A tryptophan stands out in this site on the target, a GFA family protein, where it keeps company with a cluster of cysteines, several arginines and a serine-rich stretch. The binder is a 123-residue nanobody, numbered sequentially along its chain rather than by an antibody scheme.

Target sequence: MRYEGGCLCRTVRYVSDAAPINERICHCRLCQRAIGASFNARLLFRIEDVSIEGPVRTYNSSQSLKRGFCPECGTTLFSMRESAGVMGITAGSLDDPGLFKPADHIWTSSRQPWLCLSDGLTEYPEAP

Starting nanobody: QVQLQESGGGLVQAGGSLRLSCTTSGLTSKENDVSWFRQAPGEEREFVGAIDWSEGYTDYADSVKGRFTISRDNAKNTFYLQMNSLKTEDTAVYYCAAEDPLLFEGGEPVVYWGQGTQVTVSS

Folding the sequences together gives this model.
Amino acid sequence: MRYEGGCLCRTVRYVSDAAPINERICHCRLCQRAIGASFNARLLFRIEDVSIEGPVRTYNSSQSLKRGFCPECGTTLFSMRESAGVMGITAGSLDDPGLFKPADHIWTSSRQPWLCLSDGLTEYPEAP
Amino acid sequence: QVQLQESGGGLVQAGGSLRLSCTTSGLTSKENDVSWFRQAPGEEREFVGAIDWSEGYTDYADSVKGRFTISRDNAKNTFYLQMNSLKTEDTAVYYCAAEDPLLFEGGEPVVYWGQGTQVTVSS
Repeated sequence: MRYEGGCLCRTVRYVSDAAPINERICHCRLCQRAIGASFNARLLFRIEDVSIEGPVRTYNSSQSLKRGFCPECGTTLFSMRESAGVMGITAGSLDDPGLFKPADHIWTSSRQPWLCLSDGLTEYPEAP
Repeated sequence: QVQLQESGGGLVQAGGSLRLSCTTSGLTSKENDVSWFRQAPGEEREFVGAIDWSEGYTDYADSVKGRFTISRDNAKNTFYLQMNSLKTEDTAVYYCAAEDPLLFEGGEPVVYWGQGTQVTVSS
């Protein structure tokens, strides 16, 4: 499977031919605030499996977590844990959104109260 | 009020093992990265390792990688630092710290610190 995507203005592009390690929807409050959305849907890859081109800027959102975004248009492209060698590509930045096939929801204890989950996926109230 | 309390420090011979505990209370959410630091006399406080709150990924300083393991027990609001194959260079006061990324003071995330626990490794 080939995963291609990038930011809204297309100055940042990524590609991977690897299978993601996992595909997950996180409802934690940090994800909601960092992205400005109700949850963070993302595909996890090993860092070496993703090629990124363009002017990415990063922000350390915690001790262990770095988030990458396009400084021109603001699109959040990934979250990265360098010490673990992994990065999560935001599912909304994919060219083909149908490639994202989530397996579970985590941190559903802080899910937005208006959001009803009826997809049948496994739900973890906190970490899996 | 937020409190972090370390325990489990003590005297151990080189090559031995010790487990430190960090019990947390008063945190406004469970979205807190927990880190362990240490400080030997006359030295700067140095990073030992951390565990992320979201999925439990861990990170370790090179000097302890492979010997130390961080884990957590959410039911007890407790984090552990398992220290194996201890060396005299590991002698220090060990501190746990919790970062609340949803609380900011002066534009920085709020970080809470414990009071520390002494670990002494004899040769």

All structures and effects on binding here are a prediction model's guesses, presumably reasonable but never measured. Each candidate edits the running best, initially the starting nanobody.

## Candidate 1: Asp52→Ser

Asp52, in the binder's CDR2, lies against target Arg81 and forms a salt bridge with it. Is Asp52→Ser expected to leave the target bound more firmly than the running best does?

Prediction: No, far less firmly, so Asp52 stays. The candidate cannot be placed reliably on the target. Serine is short and neutral, making the loss of the charge pair a likely cause.

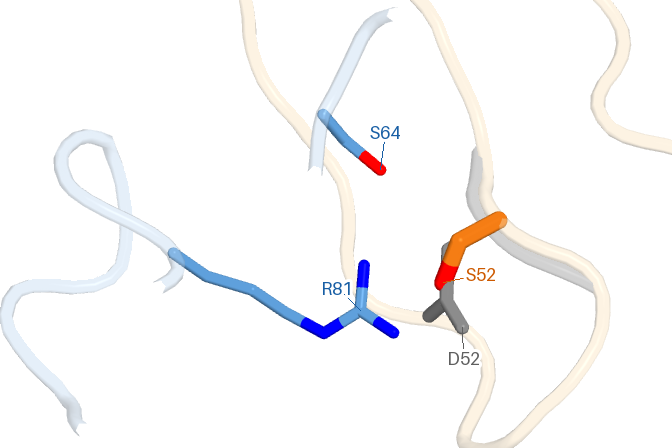
Asp52→Ser is laid onto the earlier pose near target Ser64 and Arg81, with the old side chain gray, the new one orange and target residues blue. Each close-up shows one of several predicted models, with close polar atoms joined by dashes; the description keeps to bonds found in a majority of the models.

## Candidate 2: Ser54→Leu

Ser54 in CDR2 hydrogen-bonds to target Arg81 and, through its backbone, to target Trp107. With Ser54→Leu, would the modelled binder hold on more firmly?

Prediction: No, about as firmly as before, and the edit is dropped. Leucine keeps the backbone bond and meets target Cys28 and Ile106. The Arg81 bond disappears, however, and binder Glu55 loses contact with Ile106, so gains and losses may cancel.

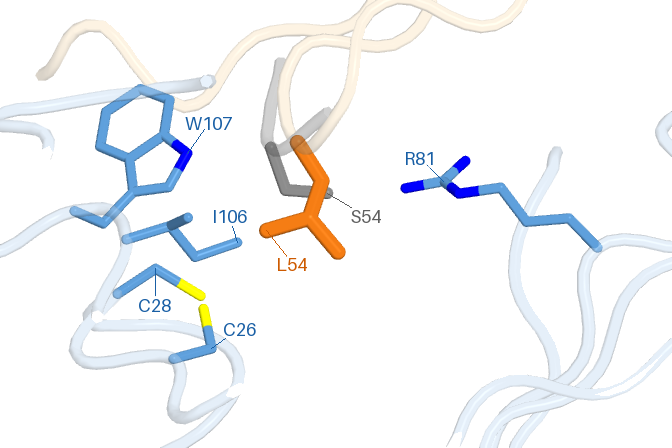
Ser54→Leu is shown with target Cys26, Cys28, Arg81, Ile106 and Trp107.

## Candidate 3: Glu31→Trp

Glu31 in CDR1 rests against target Cys28, Arg29 and Trp107 and hydrogen-bonds to the backbone of Arg29 and Leu30. What is your verdict on Glu31→Trp: a help, a hindrance or neither?

Prediction: A hindrance, so Glu31 stays. No dependable bound arrangement emerges. A bulky indole probably cannot replace a carboxylate that accepts hydrogen bonds from the target's backbone.

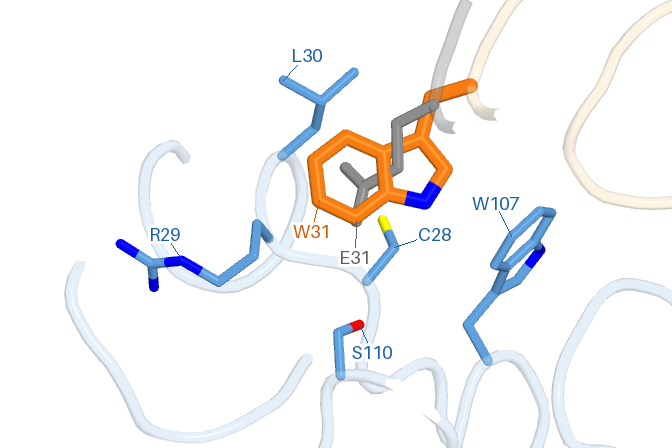
Glu31→Trp is shown with target Cys28, Arg29, Leu30 and Trp107.

## Candidate 4: Ser54→Met

Binder Ser54 still has its hydrogen bonds to target Arg81 and Trp107. If you try Ser54→Met, what outcome do you anticipate?

Prediction: A large improvement, and this becomes the running best. Methionine retains the backbone bond to Trp107 and settles among target Cys26, Cys28, Cys31 and Leu65. Its flexible, unbranched chain seems to reach into this sulfur-rich recess in a way that branched leucine does not. That fit apparently outweighs losses elsewhere: binder Glu31 leaves target Trp107, and binder Asp33 and Glu99 give up hydrogen bonds to target Ser64 and Gln63, respectively.

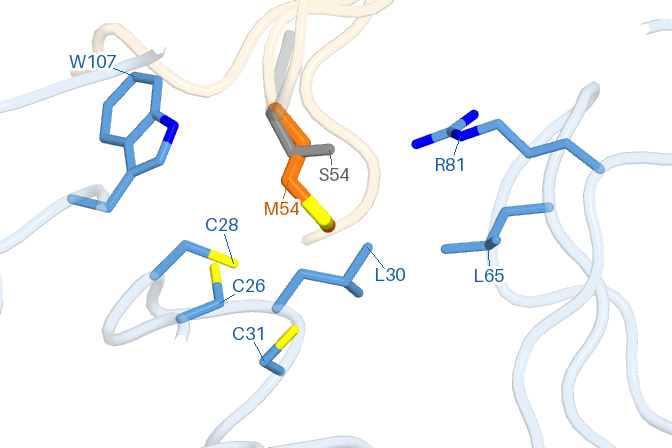
Ser54→Met is shown with target Cys26, Cys28, Cys31, Leu65, Arg81 and Trp107.

## Candidate 5: Tyr57→Gly

Tyr57 in CDR2 leans on target Arg81 and Ala84. Does Tyr57→Gly sacrifice predicted binding strength?

Prediction: Yes, a great deal, so Tyr57 stays. Where this candidate sits is uncertain. Glycine removes the ring and makes the backbone more flexible, and either change could be responsible.

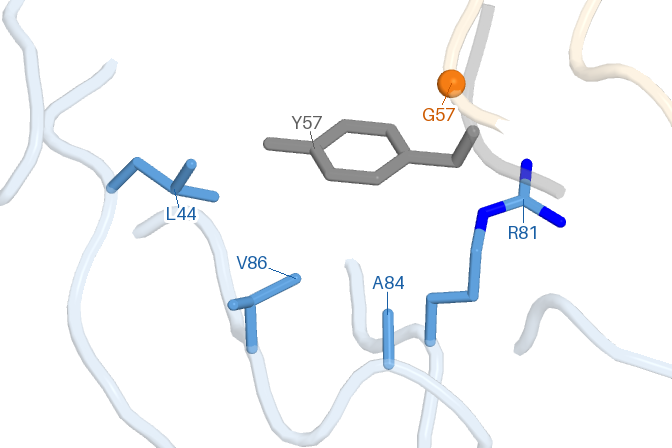
Tyr57→Gly is shown with target Leu44, Arg81, Ala84 and Val86.

## Candidate 6: Glu31→Asp

Binder Glu31 now touches target Cys28 and Arg29 and still bonds to the backbone of Arg29 and Leu30. Would you expect Glu31→Asp to leave the target bound more firmly?

Prediction: No, far less firmly, and Glu31 remains. The modelled complex is too uncertain to read contacts from. Aspartate keeps the charge but is one carbon shorter, which suggests that this position needs reach as well as a carboxylate.

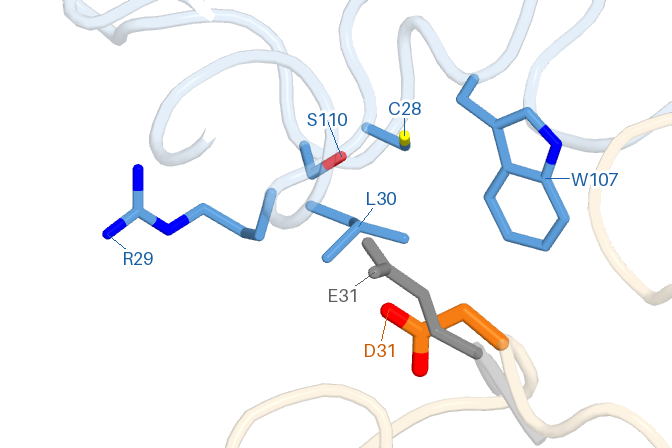
Glu31→Asp is shown with target Cys28, Arg29, Leu30 and Trp107.

## Candidate 7: Glu55→Asn

Glu55 in CDR2 forms salt bridges with target Arg24 and Arg42 and contacts Ile106. Given Glu55→Asn, would the binder's computed hold be firmer?

Prediction: No, far weaker, so Glu55 stays. No convincing placement is found. A shorter, neutral amide cannot form salt bridges and presumably leaves these arginines without a countercharge.

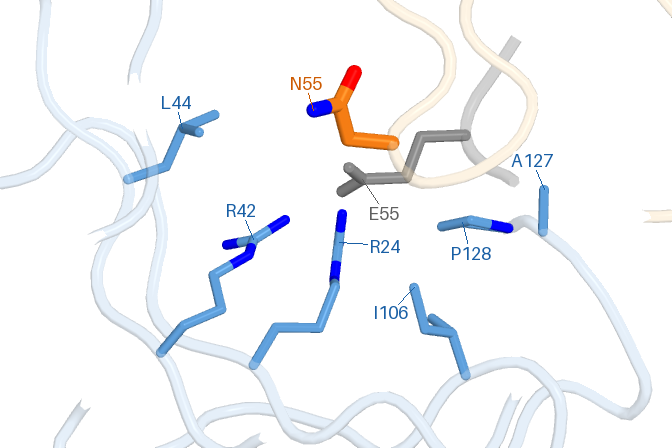
Glu55→Asn is shown with target Arg24, Arg42 and Ile106.

## Candidate 8: Pro109→Arg

Pro109 in CDR3 has no consistent contact with the target. Is Pro109→Arg a help, a hindrance or neither?

Prediction: A help, and Arg109 joins Met54 in the running best. Arginine hydrogen-bonds to the backbone of target Asn60 and Ser61. Its length probably extends the interface by bringing hydrogen-bond donors to carbonyls that proline cannot engage.

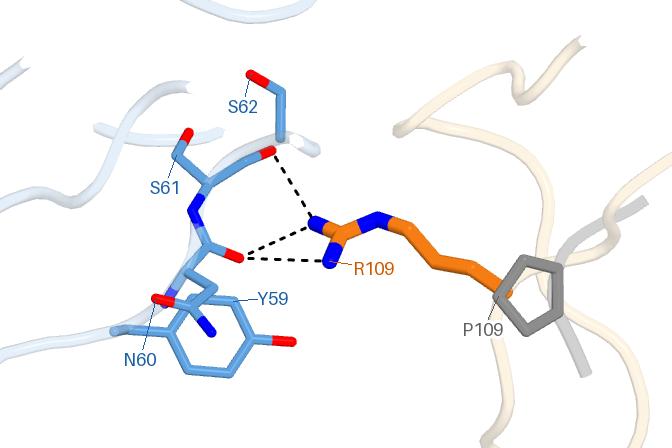
Pro109→Arg is shown with target Tyr59, Asn60, Ser61 and Ser62.

## Candidate 9: Trp53→Phe

Trp53 in CDR2 nestles against target Cys28, Leu30 and Trp107. What outcome would you anticipate from Trp53→Phe?

Prediction: An improvement, and Phe53 is carried forward. Phenylalanine keeps the same partners. Binder Glu31 regains target Trp107, while binder Asp33 loses a hydrogen bond to the backbone of target Gln63. The smaller ring may fit more comfortably, though the contacts alone do not settle why.

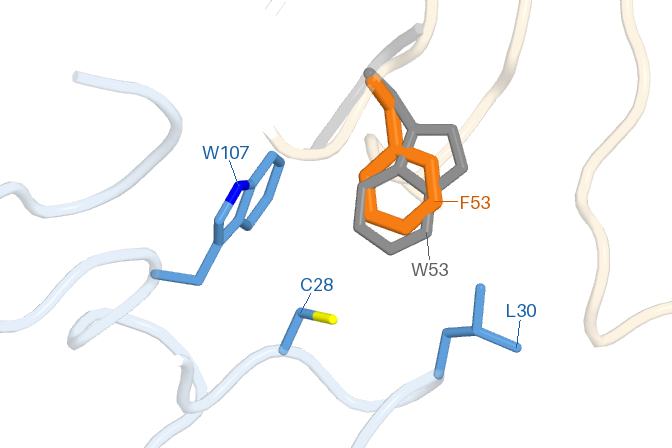
Trp53→Phe is shown with target Cys28, Leu30 and Trp107.

## Candidate 10: Asp33→Phe

Asp33 in CDR1 now sits against target Gln63. Does Asp33→Phe sacrifice modelled binding strength?

Prediction: Yes, strength is sacrificed, so Asp33 stays. The ring meets target Leu30 and Ser62, and binder Phe47 and Asp59 pick up target Gln63 and Ser64, respectively. However, binder Ser35 loses its hydrogen bond to Gln63, and Met54 trades target Cys26 and Cys31 for Leu65. The added bulk seems to disturb better interactions than it creates.

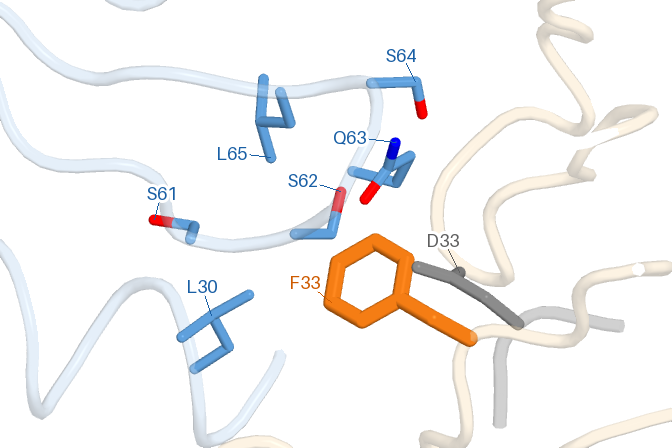
Asp33→Phe is shown with target Leu30, Ser62, Gln63, Ser64 and Leu65.

## Candidate 11: Arg109→Asp

Binder Arg109 bonds to the backbone of target Asn60 and Ser61. Is Arg109→Asp predicted to leave the target bound more firmly than the running best does?

Prediction: No, less firmly, and Arg109 is retained. Aspartate finds no lasting partner, and binder Glu55 loses a salt bridge it has by now formed with target Arg81. A short carboxylate cannot donate hydrogen bonds to carbonyls, which likely explains the decline.

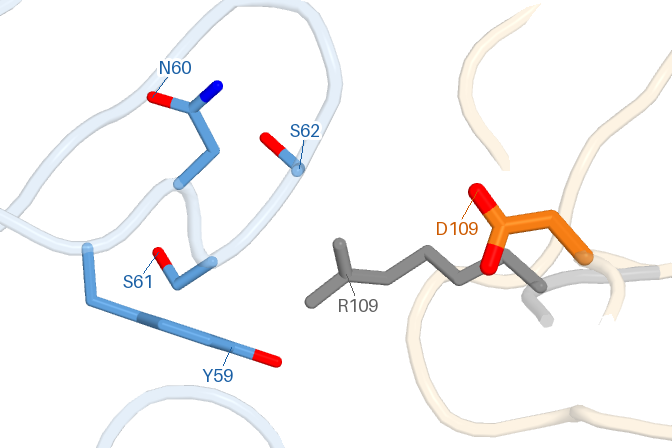
Arg109→Asp is shown with target Tyr59, Asn60, Ser61 and Ser62.

## Candidate 12: Tyr57→Ser

Binder Tyr57 still lies against target Arg81 and Ala84. With Tyr57→Ser, would the modelled binder hold on more firmly?

Prediction: No, far less firmly, and the edit is discarded. Its position on the target is unresolved. Serine offers a hydroxyl without glycine's flexibility, so the missing ring looks like the problem common to both.

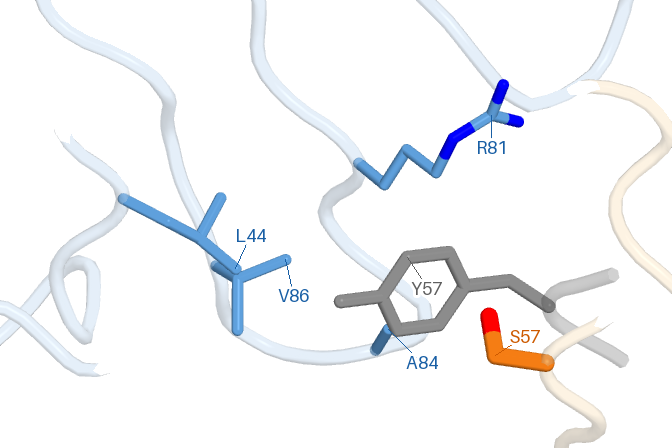
Tyr57→Ser is shown with target Leu44, Arg81, Ala84 and Val86.

## Candidate 13: Asp59→Gly

Asp59 in CDR2 contacts target Ser83. How do you judge Asp59→Gly: a help, a hindrance or neither?

Prediction: A hindrance, so Asp59 stays. Glycine only grazes target Ser83 and Ala84. Binder Tyr57 leaves Ala84 and bonds to target Asn22, while framework Asn74 loses its hydrogen bond to target Glu126. New contacts from binder Asp33 to target Ser62 and binder Asp52 to target Arg81 apparently fail to compensate. Asp59 may help keep the nearby tyrosine seated.

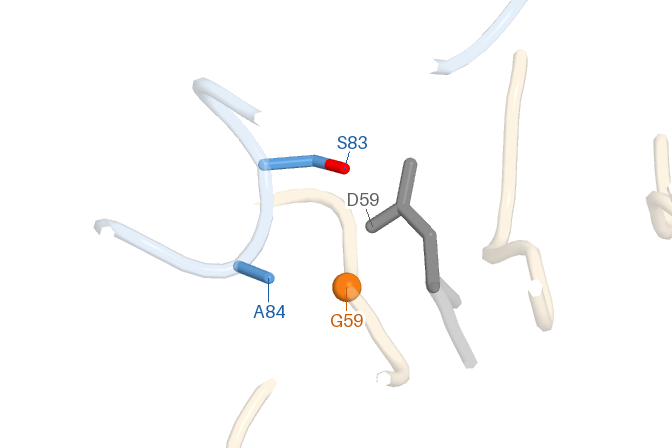
Asp59→Gly is shown with target Ser83 and Ala84.

## Candidate 14: Asp52→Glu

Binder Asp52 forms a salt bridge with target Arg81. If you try Asp52→Glu, what do you anticipate?

Prediction: Essentially no change, and the running best keeps Asp52. Glutamate preserves the bridge and also rests against Arg81. Set beside the serine result, this suggests that charge matters more here than exact length.

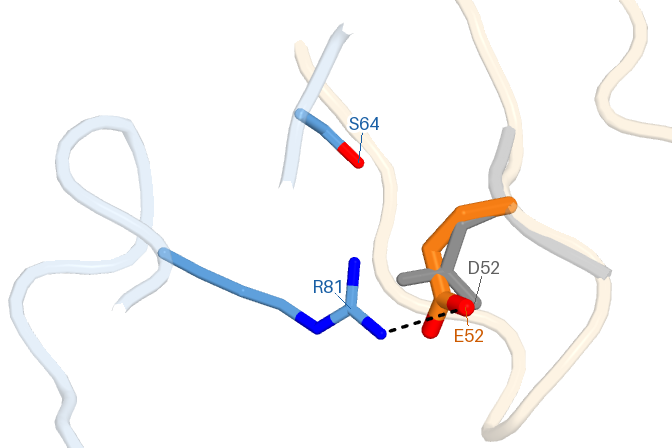
Asp52→Glu is shown with target Ser64 and Arg81.

## Candidate 15: Tyr57→Arg

Target Arg81 and Ala84 remain the partners of binder Tyr57. Does Tyr57→Arg sacrifice computed binding strength?

Prediction: Yes, heavily, so Tyr57 stays. The binder shifts, and arginine merely brushes target Asn22 and Leu44. Binder Ser35 loses target Gln63, and binder Glu55 loses target Arg81 and Ile106. Size alone seems no substitute for the ring, and Arg81 may repel the new positive charge.

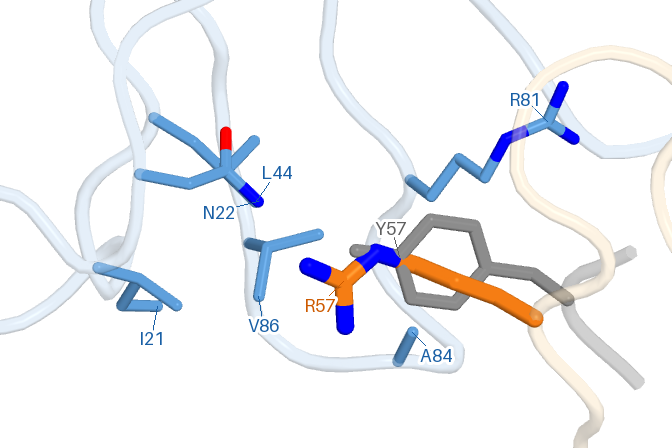
Tyr57→Arg is shown with target Asn22, Leu44, Arg81 and Ala84.

## Candidate 16: Phe53→Leu

Binder Phe53 fits against target Cys28, Leu30 and Trp107. Given Phe53→Leu, would you expect the binder to hold on more firmly?

Prediction: No, far less firmly, and Phe53 remains. Leucine makes only glancing contact with target Trp107 and Ala127. Binder Asp33 gains bonds to target Ser64 and Met54 reaches target Leu30, but binder Asn74 and Pro101 lose target Glu126 and Ser62, respectively. Since tryptophan and phenylalanine both cover this patch, it probably calls for a broad aromatic face.

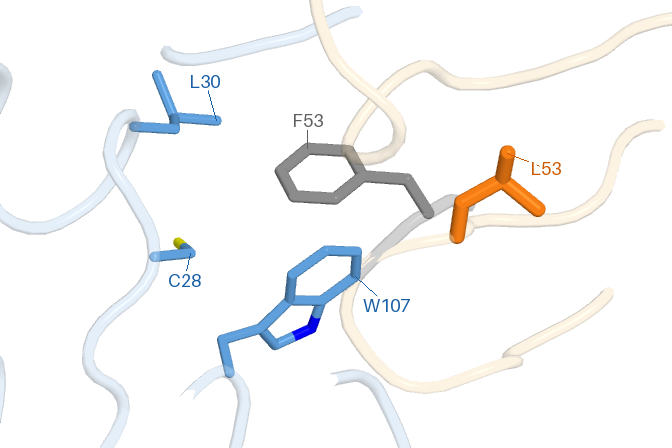
Phe53→Leu is shown with target Cys28, Leu30 and Trp107.

## The resulting design

The overall best is candidate 9, carrying Trp53→Phe + Ser54→Met + Pro109→Arg, and it is predicted to bind far better than the starting nanobody.

Final sequence: QVQLQESGGGLVQAGGSLRLSCTTSGLTSKENDVSWFRQAPGEEREFVGAIDFMEGYTDYADSVKGRFTISRDNAKNTFYLQMNSLKTEDTAVYYCAAEDPLLFEGGERVVYWGQGTQVTVSS

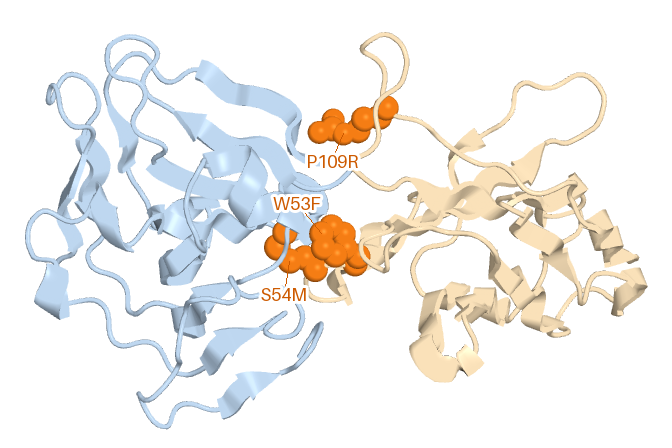
The final complex shows the target in pale blue and the binder in pale orange, with side chains that differ from the start as orange spheres.

The predictions favor an interface carried largely by CDR2. They prefer an aromatic ring at binder position 53 against target Cys28, Leu30 and Trp107, with phenylalanine ahead of tryptophan. Methionine suits position 54 among the target's cysteines, and tyrosine suits 57 against target Arg81 and Ala84.

Around that core, they favor well-placed polar groups on the binder: either acid at 52 for target Arg81, glutamate at 55 for target Arg24, Arg42 and Arg81, and glutamate's full reach at 31 for the backbone of target Arg29 and Leu30. Arginine at 109 supplies donors for the backbone of target Asn60 and Ser61, and aspartate beats the sole alternative tried at each of 33 and 59.

The predictions argue against removing the charge at 52 or 55, losing the ring at 53 or 57, and placing aspartate or tryptophan at 31, a bulky ring at 33, glycine at 59 or aspartate at 109.